The target is a DUF386 domain-containing protein from Mycoplasma.

Target sequence: MIVDKIKNMNLYKDINPKLAKAFKWIQQNDLSKFELGKHIIDDDMFFVHRTLEMSKPNDMTCEVHNHYADIHLFKEKEVYGYIPVNYLQQLEPITDYDTAMDVRYYKAKKALGLVEIEPDNFMLFLPNEIHCPGIVSFSEQYQNNKLISKYILKVKMN

Starting minibinder sequence: MRPETIEEARRVARRILAEMARRGVRRTDPKRFLLRRALLDGIDDPGDPEAFRRLQRAIEAAR

In silico complex, binder last:
Amino acid sequence: MIVDKIKNMNLYKDINPKLAKAFKWIQQNDLSKFELGKHIIDDDMFFVHRTLEMSKPNDMTCEVHNHYADIHLFKEKEVYGYIPVNYLQQLEPITDYDTAMDVRYYKAKKALGLVEIEPDNFMLFLPNEIHCPGIVSFSEQYQNNKLISKYILKVKMN
Amino acid sequence: MRPETIEEARRVARRILAEMARRGVRRTDPKRFLLRRALLDGIDDPGDPEAFRRLQRAIEAAR
């Protein structure tokens, strides 16, 4: 997991040529131009603007992808649960792996920490890394139907 | 009877989700979770044939 300011993306360009291309695309495009849905960019990249149902810090919904890296971008402040990849065996799977969507969903009762993300930041999740987006505060834990917007550039890594 | 339009699929999905909630089916139940997810995807991208097909499959699995 990488968390940094968007202006610092080029520090990470050498991880993979497809990520270097993705960072360039992000710096050249405005999130506000993308309506809800999937937007194909090329053979290795697509951008998703979608709705996410928020989860509680003691009952987080988490995702793992096997083939795509996720670059998360933000219009609003958001909180993520941080769970290192070596903790995956401690998570409760909700679903089987979906090969068409490249996703498996998990429930987590605890994270090592909560990470507050500002709109000038990005998050990078490599394949097999865990992400737990859209965490409500403990004071708001009874707001189970709160929906937020997600802005995700998906980059095929393998 | 299998839903033939996205609007019909949404109505069926909402009905099944409401019934699951009344019966005390947990939000983390795989069928409930996937049906709720497929419903949101169908709302976000109503013209996507893949989202419609996913919603149809999630309805069938939840019946």
């Amino acid at each position: 997991m990488i968390v940094d300011k968007i202006k610092n993306m080029n520090l990470y360009k050498d991880i993979n040529p497809k990520l270097a291309k993705a960072f360039k695309w992000i710096q050249q495009n405005d999130l506000s131009k993308f309506e809800l849905g999937k937007h194909i960019i090329d053979d290795d990249m697509f951008f998703v603007h979608r709705t996410l149902e928020m989860s509680k810090p003691n009952d987080m919904t988490c995702e793992v992808h096997n083939h795509y890296a996720d670059i998360h971008l933000f219009k609003e402040k958001e909180v993520y649960g941080y769970i290192p990849v070596n903790y995956l065996q401690q998570l409760e799977p909700i679903t089987d792996y979906d090969t068409a969507m490249d996703v498996r969903y998990y429930k987590a009762k605890k994270a090592l920490g909560l990470v507050e993300i500002e709109p000038d930041n990005f998050m990078l999740f490599l394949p097999n890394e865990i992400h737990c987006p859209g965490i409500v505060s403990f004071s708001e834990q009874y707001q189970n139907n709160k929906l937020i917007s997600k802005y995700i550039l998906k980059v095929k890594m393998n | 009877m299998r839903p033939e339009t996205i609007e019909e699929a949404r109505r069926v999905a909402r009905r099944i989700l409401a019934e699951m909630a009344r019966r005390g089916v947990r939000r983390t139940d795989p069928k409930r979770f996937l049906l709720r997810r497929a419903l949101l995807d169908g709302i976000d991208d109503p013209g996507d044939p893949e989202a419609f097909r996913r919603l149809q499959r999630a309805i069938e699995a939840a019946r």

All structures and binding outcomes described here came from computational prediction, and none was measured.

The first mutant, R54S, was predicted to be severely damaging relative to the starting design, which served as the reference. The binder's Arg54, in helix 3, had rested against the target's Met101, and with serine there the complex could not be modelled reliably. Serine is probably too short to replace the long aliphatic stem of arginine, although one contact hardly explains so large a loss.

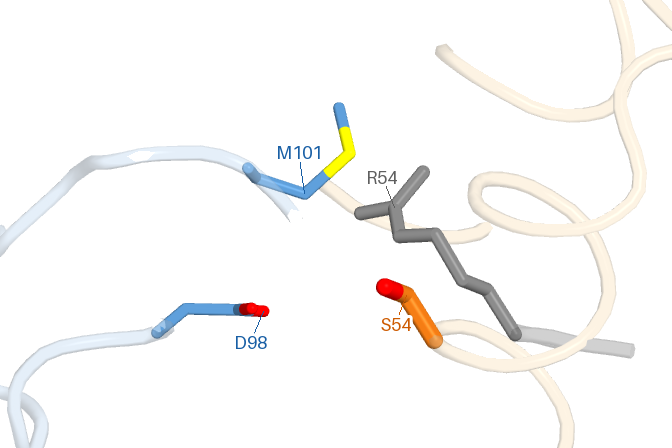
R54S near the target's Asp98 and Met101, with the old side chain in gray, the new one in orange and target residues in blue. Each close-up shows one of several predicted models, with close polar atoms joined by dashes; the text follows the consensus of the predictions, so the two can differ.

P30I was strongly disfavored by the calculation. The binder's Pro30, early in helix 2, had only grazed the target's Ile94, and the mutant had no dependable binding position. Proline often suits the start of a helix, so its contribution may have been to the binder's shape.

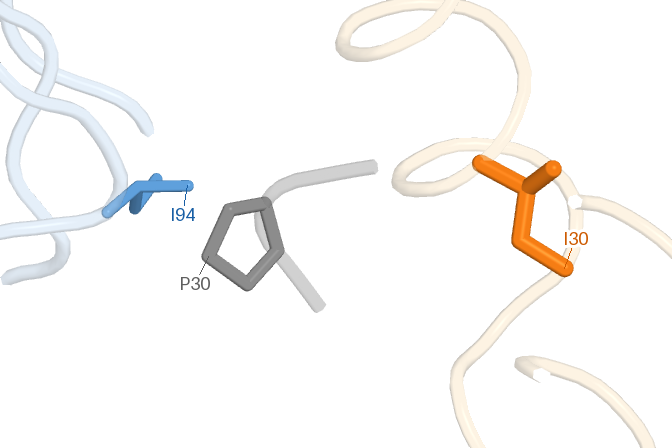
P30I laid onto the reference pose, beside the target's Ile94.

D44T was expected to be a much weaker binder. Asp44, in the binder's helix 2, had lain against the target's Arg50 and Thr51, hydrogen bonding to both the backbone and the side chain of Thr51. No convincing complex emerged with threonine, whose single hydroxyl is presumably a poor substitute for a carboxylate that can accept several hydrogen bonds.

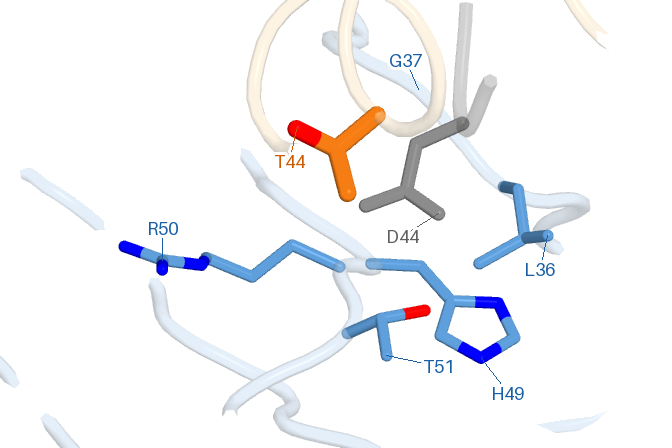
D44T with the target's Gly37, His49, Arg50 and Thr51.

The substitution R36S was predicted to be damaging. Arg36 in the binder's helix 2 had formed a salt bridge with the target's Glu53, which the short, neutral serine only brushed. The binder shifted, bringing its Arg10 to the target's Leu147 and Ser149 and its Leu17 to Glu53, but these new contacts apparently did not make up for the lost charge pair.

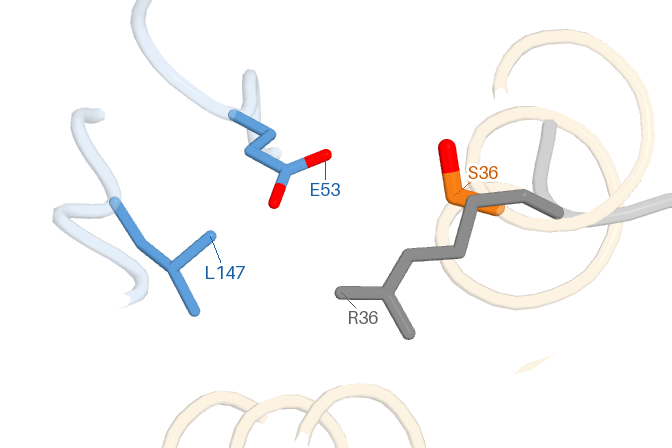
R36S with the target's Glu53 and Leu147.

R27L together with F33Y was heavily disfavored. The binder's loop residue Arg27 had been in marginal contact with the target's Asn144 and Asn145, while Phe33 in helix 2 had nestled among the target's Thr61, Ile94, Thr95 and Tyr105. The mutant found no reliable placement. An added hydroxyl could be hard to accommodate in that cluster, but either substitution might have been responsible.

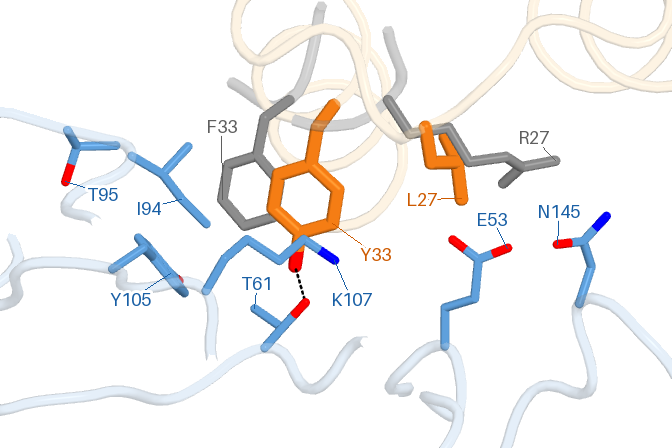
F33Y and R27L with the target's Glu53, Thr61, Ile94, Thr95, Tyr105 and Asn145.

P30F was expected to bind far more weakly than the reference. The light touch of the binder's proline on the target's Ile94 gave way to an uncertain complex. With both a branched and an aromatic replacement faring badly, it seemed that this position lacked room or needed proline's backbone constraint.

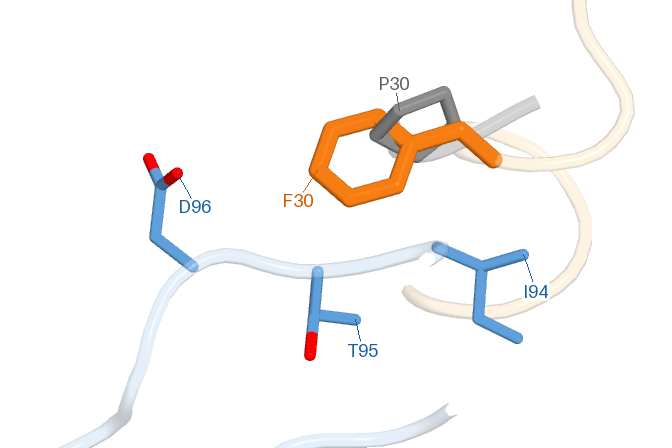
P30F beside the target's Ile94, Thr95 and Asp96.

The calculation strongly disfavored R37Y. Arg37 in the binder's helix 2 had hydrogen bonded to the target's Tyr105, while sitting close to the like charge of the target's Arg50. Tyrosine removed that charge, yet the mutant could not be docked with confidence. Arginine's reach and hydrogen bonding may have outweighed the repulsion.

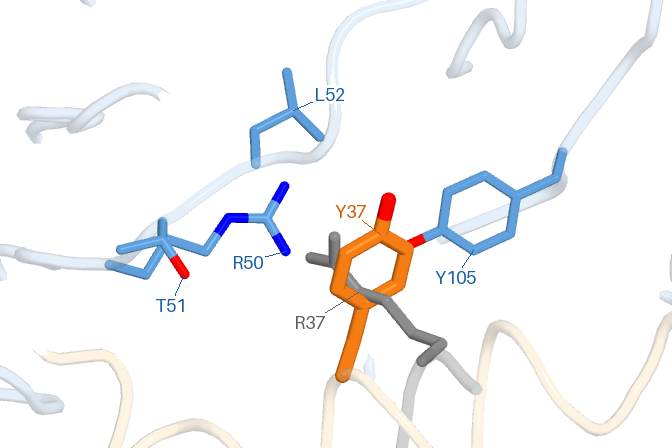
R37Y with the target's Arg50, Thr51, Leu52 and Tyr105.

Combining F33Y with R37Q was predicted to be highly damaging. This altered both the binder's ring in the target's Thr61, Ile94, Thr95 and Tyr105 cluster and its hydrogen bond donor to Tyr105, and no trustworthy arrangement remained. Glutamine can donate hydrogen bonds but is shorter than arginine and uncharged. Its effect could not be separated from that of the tyrosine.

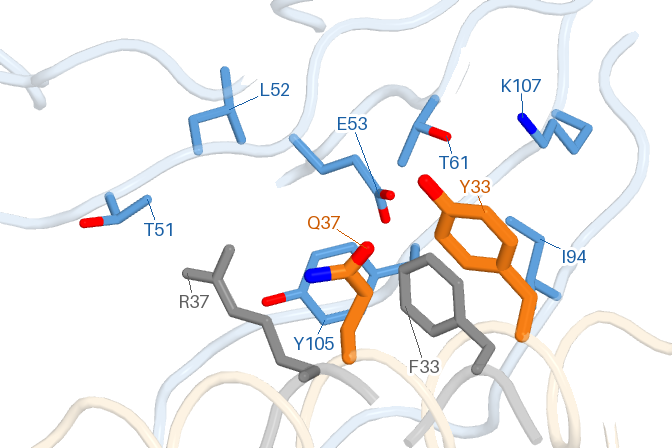
F33Y and R37Q laid onto the reference pose, with the target's Glu53, Thr61, Ile94 and Tyr105.

The mutant carrying P30L and R54F was expected to be a far weaker binder. The original binder residues had met the target's Ile94 and Met101, respectively. Leucine and phenylalanine are chemically reasonable partners for those hydrophobic side chains, but the model settled on no clear complex. Both positions had already proved sensitive alone, so neither could be singled out.

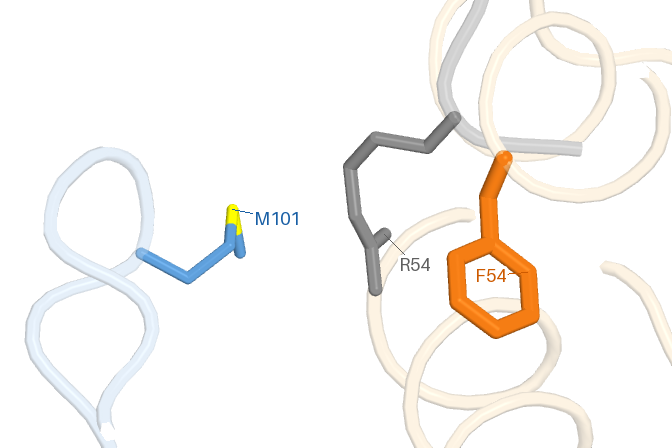
R54F laid onto the reference pose, beside the target's Met101.

R27T was sharply disfavored by the calculation. The binder's Arg27 had only skimmed the target's Asn144 and Asn145, yet threonine left the binding position unresolved. Those faint contacts did not explain the result.

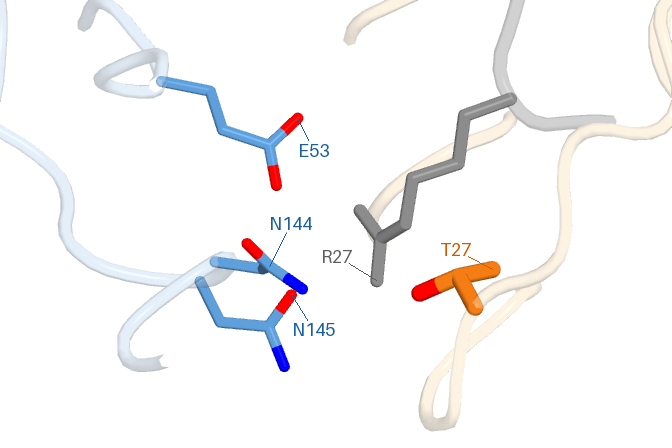
R27T laid onto the reference pose, with the target's Glu53, Asn144 and Asn145.

L34R was predicted to be advantageous, and this mutant became the reference. Leu34 in the binder's helix 2 had leaned on the target's Thr95. Arginine kept that contact and added a hydrogen bond to the backbone of the target's Ile94, suggesting that a long side chain with a polar tip suited this spot. Elsewhere, the binder's Arg26 formed a salt bridge with the target's Asp59, and its Thr28 touched and hydrogen bonded to the same residue. The binder's Asp45 lost contact with the target's Gly37.

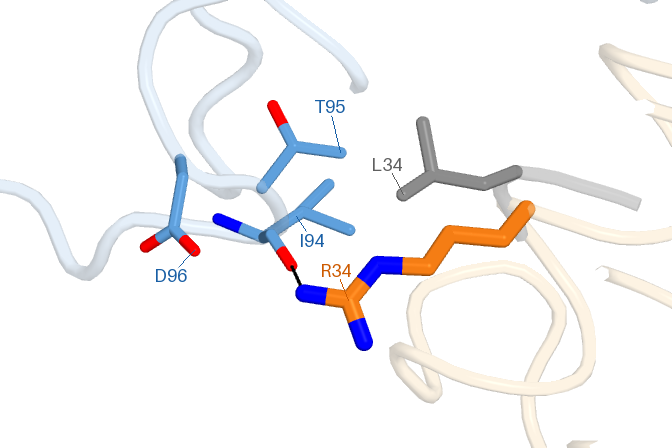
L34R with the target's Ile94, Thr95 and Asp96.

On this new background, R27L was predicted to be very damaging. In the reference, the binder's Arg27 now lay against the target's Glu53, formed a salt bridge with it and hydrogen bonded to the backbone of the target's Met54. Leucine can make neither polar interaction, which may be why the mutant had no well-defined docking position.

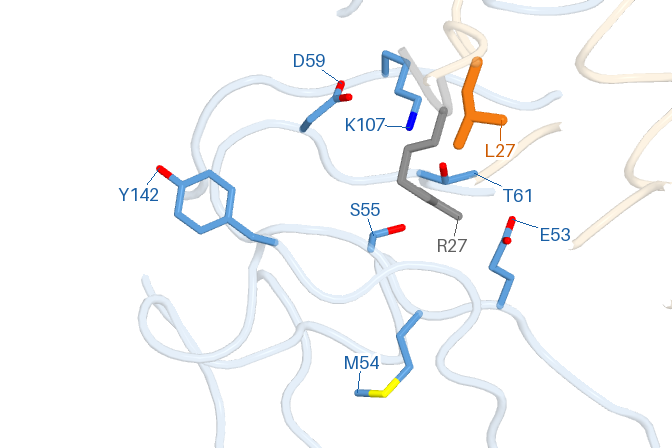
R27L with the target's Glu53, Met54, Ser55 and Asp59.

R27P with D45M was expected to be a much weaker binder. Proline in the binder's loop still touched the target's Glu53, but without the salt bridge or the bond to the target's Met54. Methionine, replacing a loop aspartate with no consistent partner, just reached the target's Gly37. The binder's Ala21 and Thr28 gained contacts with the target's Asn145 and Thr61, while its Arg34 and Arg37 lost hydrogen bonds to the target backbone at Ile94 and Thr51. Trading polar bonds for light packing was a plausible cause, though the share of each substitution was unknown.

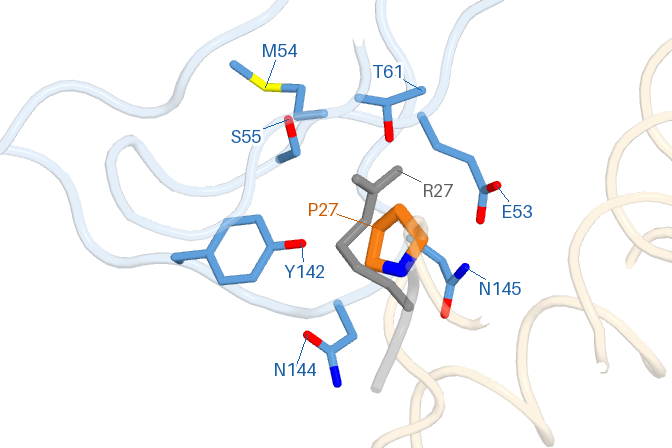
R27P with the target's Glu53, Met54, Thr61 and Asn145.

The pair L40R and D45F was favored by the calculation and was carried forward with L34R as the reference. In the binder's helix 2, Leu40 had contacted the target's Leu147. Arginine retained this and also lay against the target's Thr51, hydrogen bonding to it. Where the binder's Asp45 had lacked a steady partner, phenylalanine covered the target's Gly37, Lys38, Val48 and Arg50. A flat ring suits a surface made of glycine, valine and the stems of basic side chains.

The binder's Asp41 and Asp44 also gained salt bridges to the target's Arg50, and its Arg37 settled against the target's Tyr105, while the contacts of its Arg26 and Thr28 with the target's Asp59 disappeared. The predicted gain belonged to the pair, since neither substitution was tried alone.

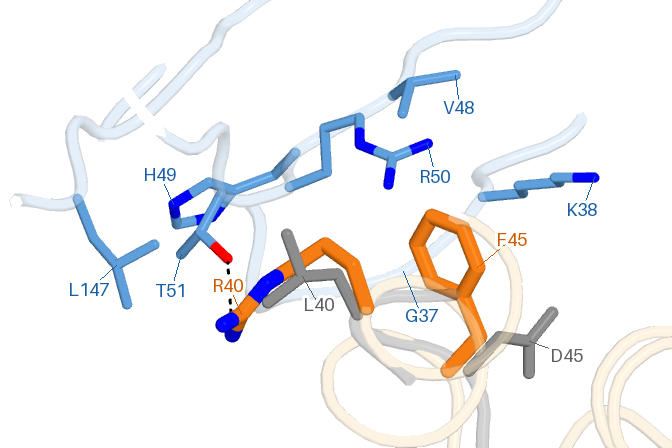
L40R and D45F with the target's Gly37, Lys38, Val48, Arg50, Thr51 and Leu147.

D44E was predicted to be severely damaging. Glutamate kept the binder's hydrogen bonds and packing with the target's Thr51, but lost both the packing and the salt bridge with the target's Arg50. The binder's Arg40 also stopped packing against the target's Thr51 and Leu147, and its Phe45 left the target's Lys38. The charge was unchanged, so one extra methylene appeared enough to disturb this closely fitted region.

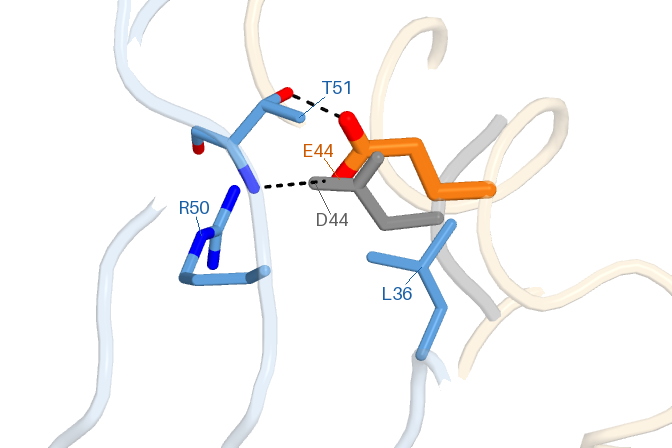
D44E with the target's Leu36, Arg50 and Thr51.

F33I was strongly disfavored. The binder's phenylalanine had spanned the target's Thr61, Ile94, Thr95 and Tyr105, and with isoleucine no credible complex was found. Hydrophobicity alone seemed insufficient, as a smaller, branched side chain probably could not fill the space occupied by the ring.

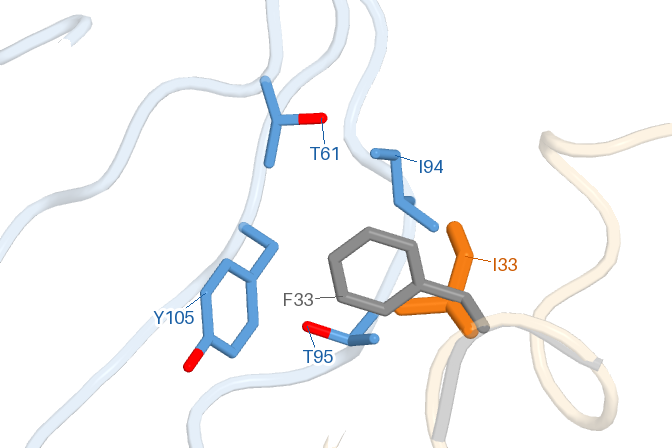
F33I laid onto the reference pose, with the target's Thr61, Ile94, Thr95 and Tyr105.

D44T, tried on the current reference, was expected to bind much more weakly. The binder's aspartate had engaged both Arg50 and Thr51 of the target, whereas threonine made no lasting contact and the binder adopted a different pose. Taken with the glutamate result, this suggested that the site needed both a carboxylate and aspartate's length.

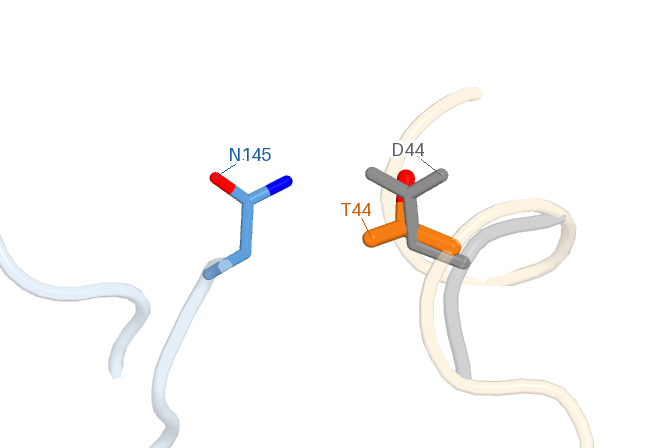
D44T with the earlier binder laid onto the new pose, showing the target's Asn145.

R27N was predicted to be tolerated, leaving the reference unchanged. By this stage the binder's Arg27 only grazed the target's Asp59, and asparagine had no steady partner. The salt bridge between the binder's Asp44 and the target's Arg50 also dropped out, with no clear overall cost. Earlier replacements at position 27 were made on other backgrounds, so the tolerance could have reflected either asparagine itself or the changed surroundings.

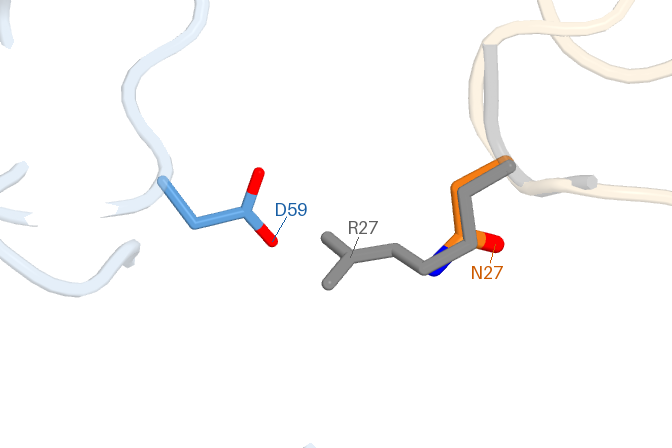
R27N beside the target's Asp59.

R36N with F45L was disfavored by the calculation. The binder's Arg36 had formed a salt bridge with the target's Glu53 and a hydrogen bond to its Asn145, whereas asparagine offered only a hydrogen bond to Glu53. Leucine at binder position 45 kept the target's Gly37 but lost Lys38, Val48 and Arg50. The binder's Asp44 gained a backbone hydrogen bond with the target's Gly37, and one like-charge encounter replaced another: binder Arg54 left target Lys38 as binder Arg26 approached target Lys107. Either the lost salt bridge or the reduced packing could have caused the decline.

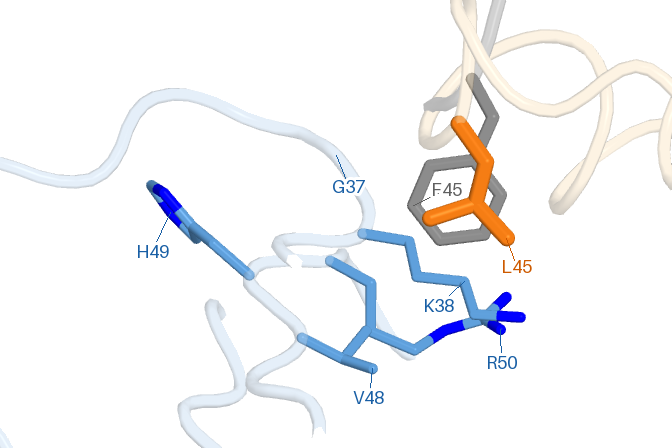
F45L with the target's Gly37, Lys38, Val48, His49 and Arg50.

The best design overall carried L34R, L40R and D45F. It was expected to be a much stronger binder than the starting design, and its interface was modelled with confidence.

Final sequence: MRPETIEEARRVARRILAEMARRGVRRTDPKRFRLRRALRDGIDFPGDPEAFRRLQRAIEAAR

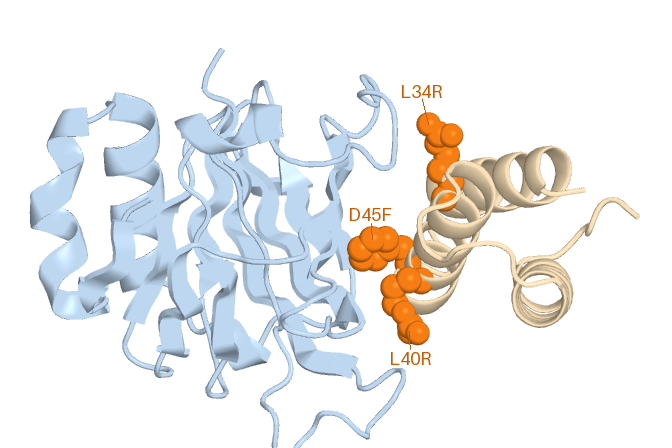
The whole final complex, with the target in pale blue, the binder in pale orange and the side chains that differ from the start as orange spheres.

For this target, the predictions favored an interface carried mainly by the binder's helix 2 and the loop after it. They favored phenylalanine at binder position 33, against the target's Thr61, Ile94, Thr95 and Tyr105, and aspartate at 44, engaging the target's Arg50 and Thr51. The binder's Asp41 also paired with that arginine. Phenylalanine at binder position 45, over the target's Gly37, Lys38, Val48 and Arg50, was favored jointly with arginine at 40, which met the target's Thr51 and Leu147.

Long, basic side chains suited the other contact positions on that helix. In the final model, the binder's Arg34 rested on the target's Thr95, its Arg36 reached the target's Glu53 and Asn145, and its Arg37 bonded to the target's Glu63 and Tyr105. Outside the helix, the binder's Thr28 met the target's Lys107, and its Arg54 lay on the target's Met101 despite the like charge of nearby Lys38.

The calculations argued against changing the length or charge of the binder's Asp44, replacing its Phe33 with a smaller aliphatic residue, shortening its Arg36 or Arg54, or putting tyrosine at 37. They also disfavored larger hydrophobic residues at Pro30 and leucine or threonine at Arg27, so even binder positions with little target contact should not be assumed free to change.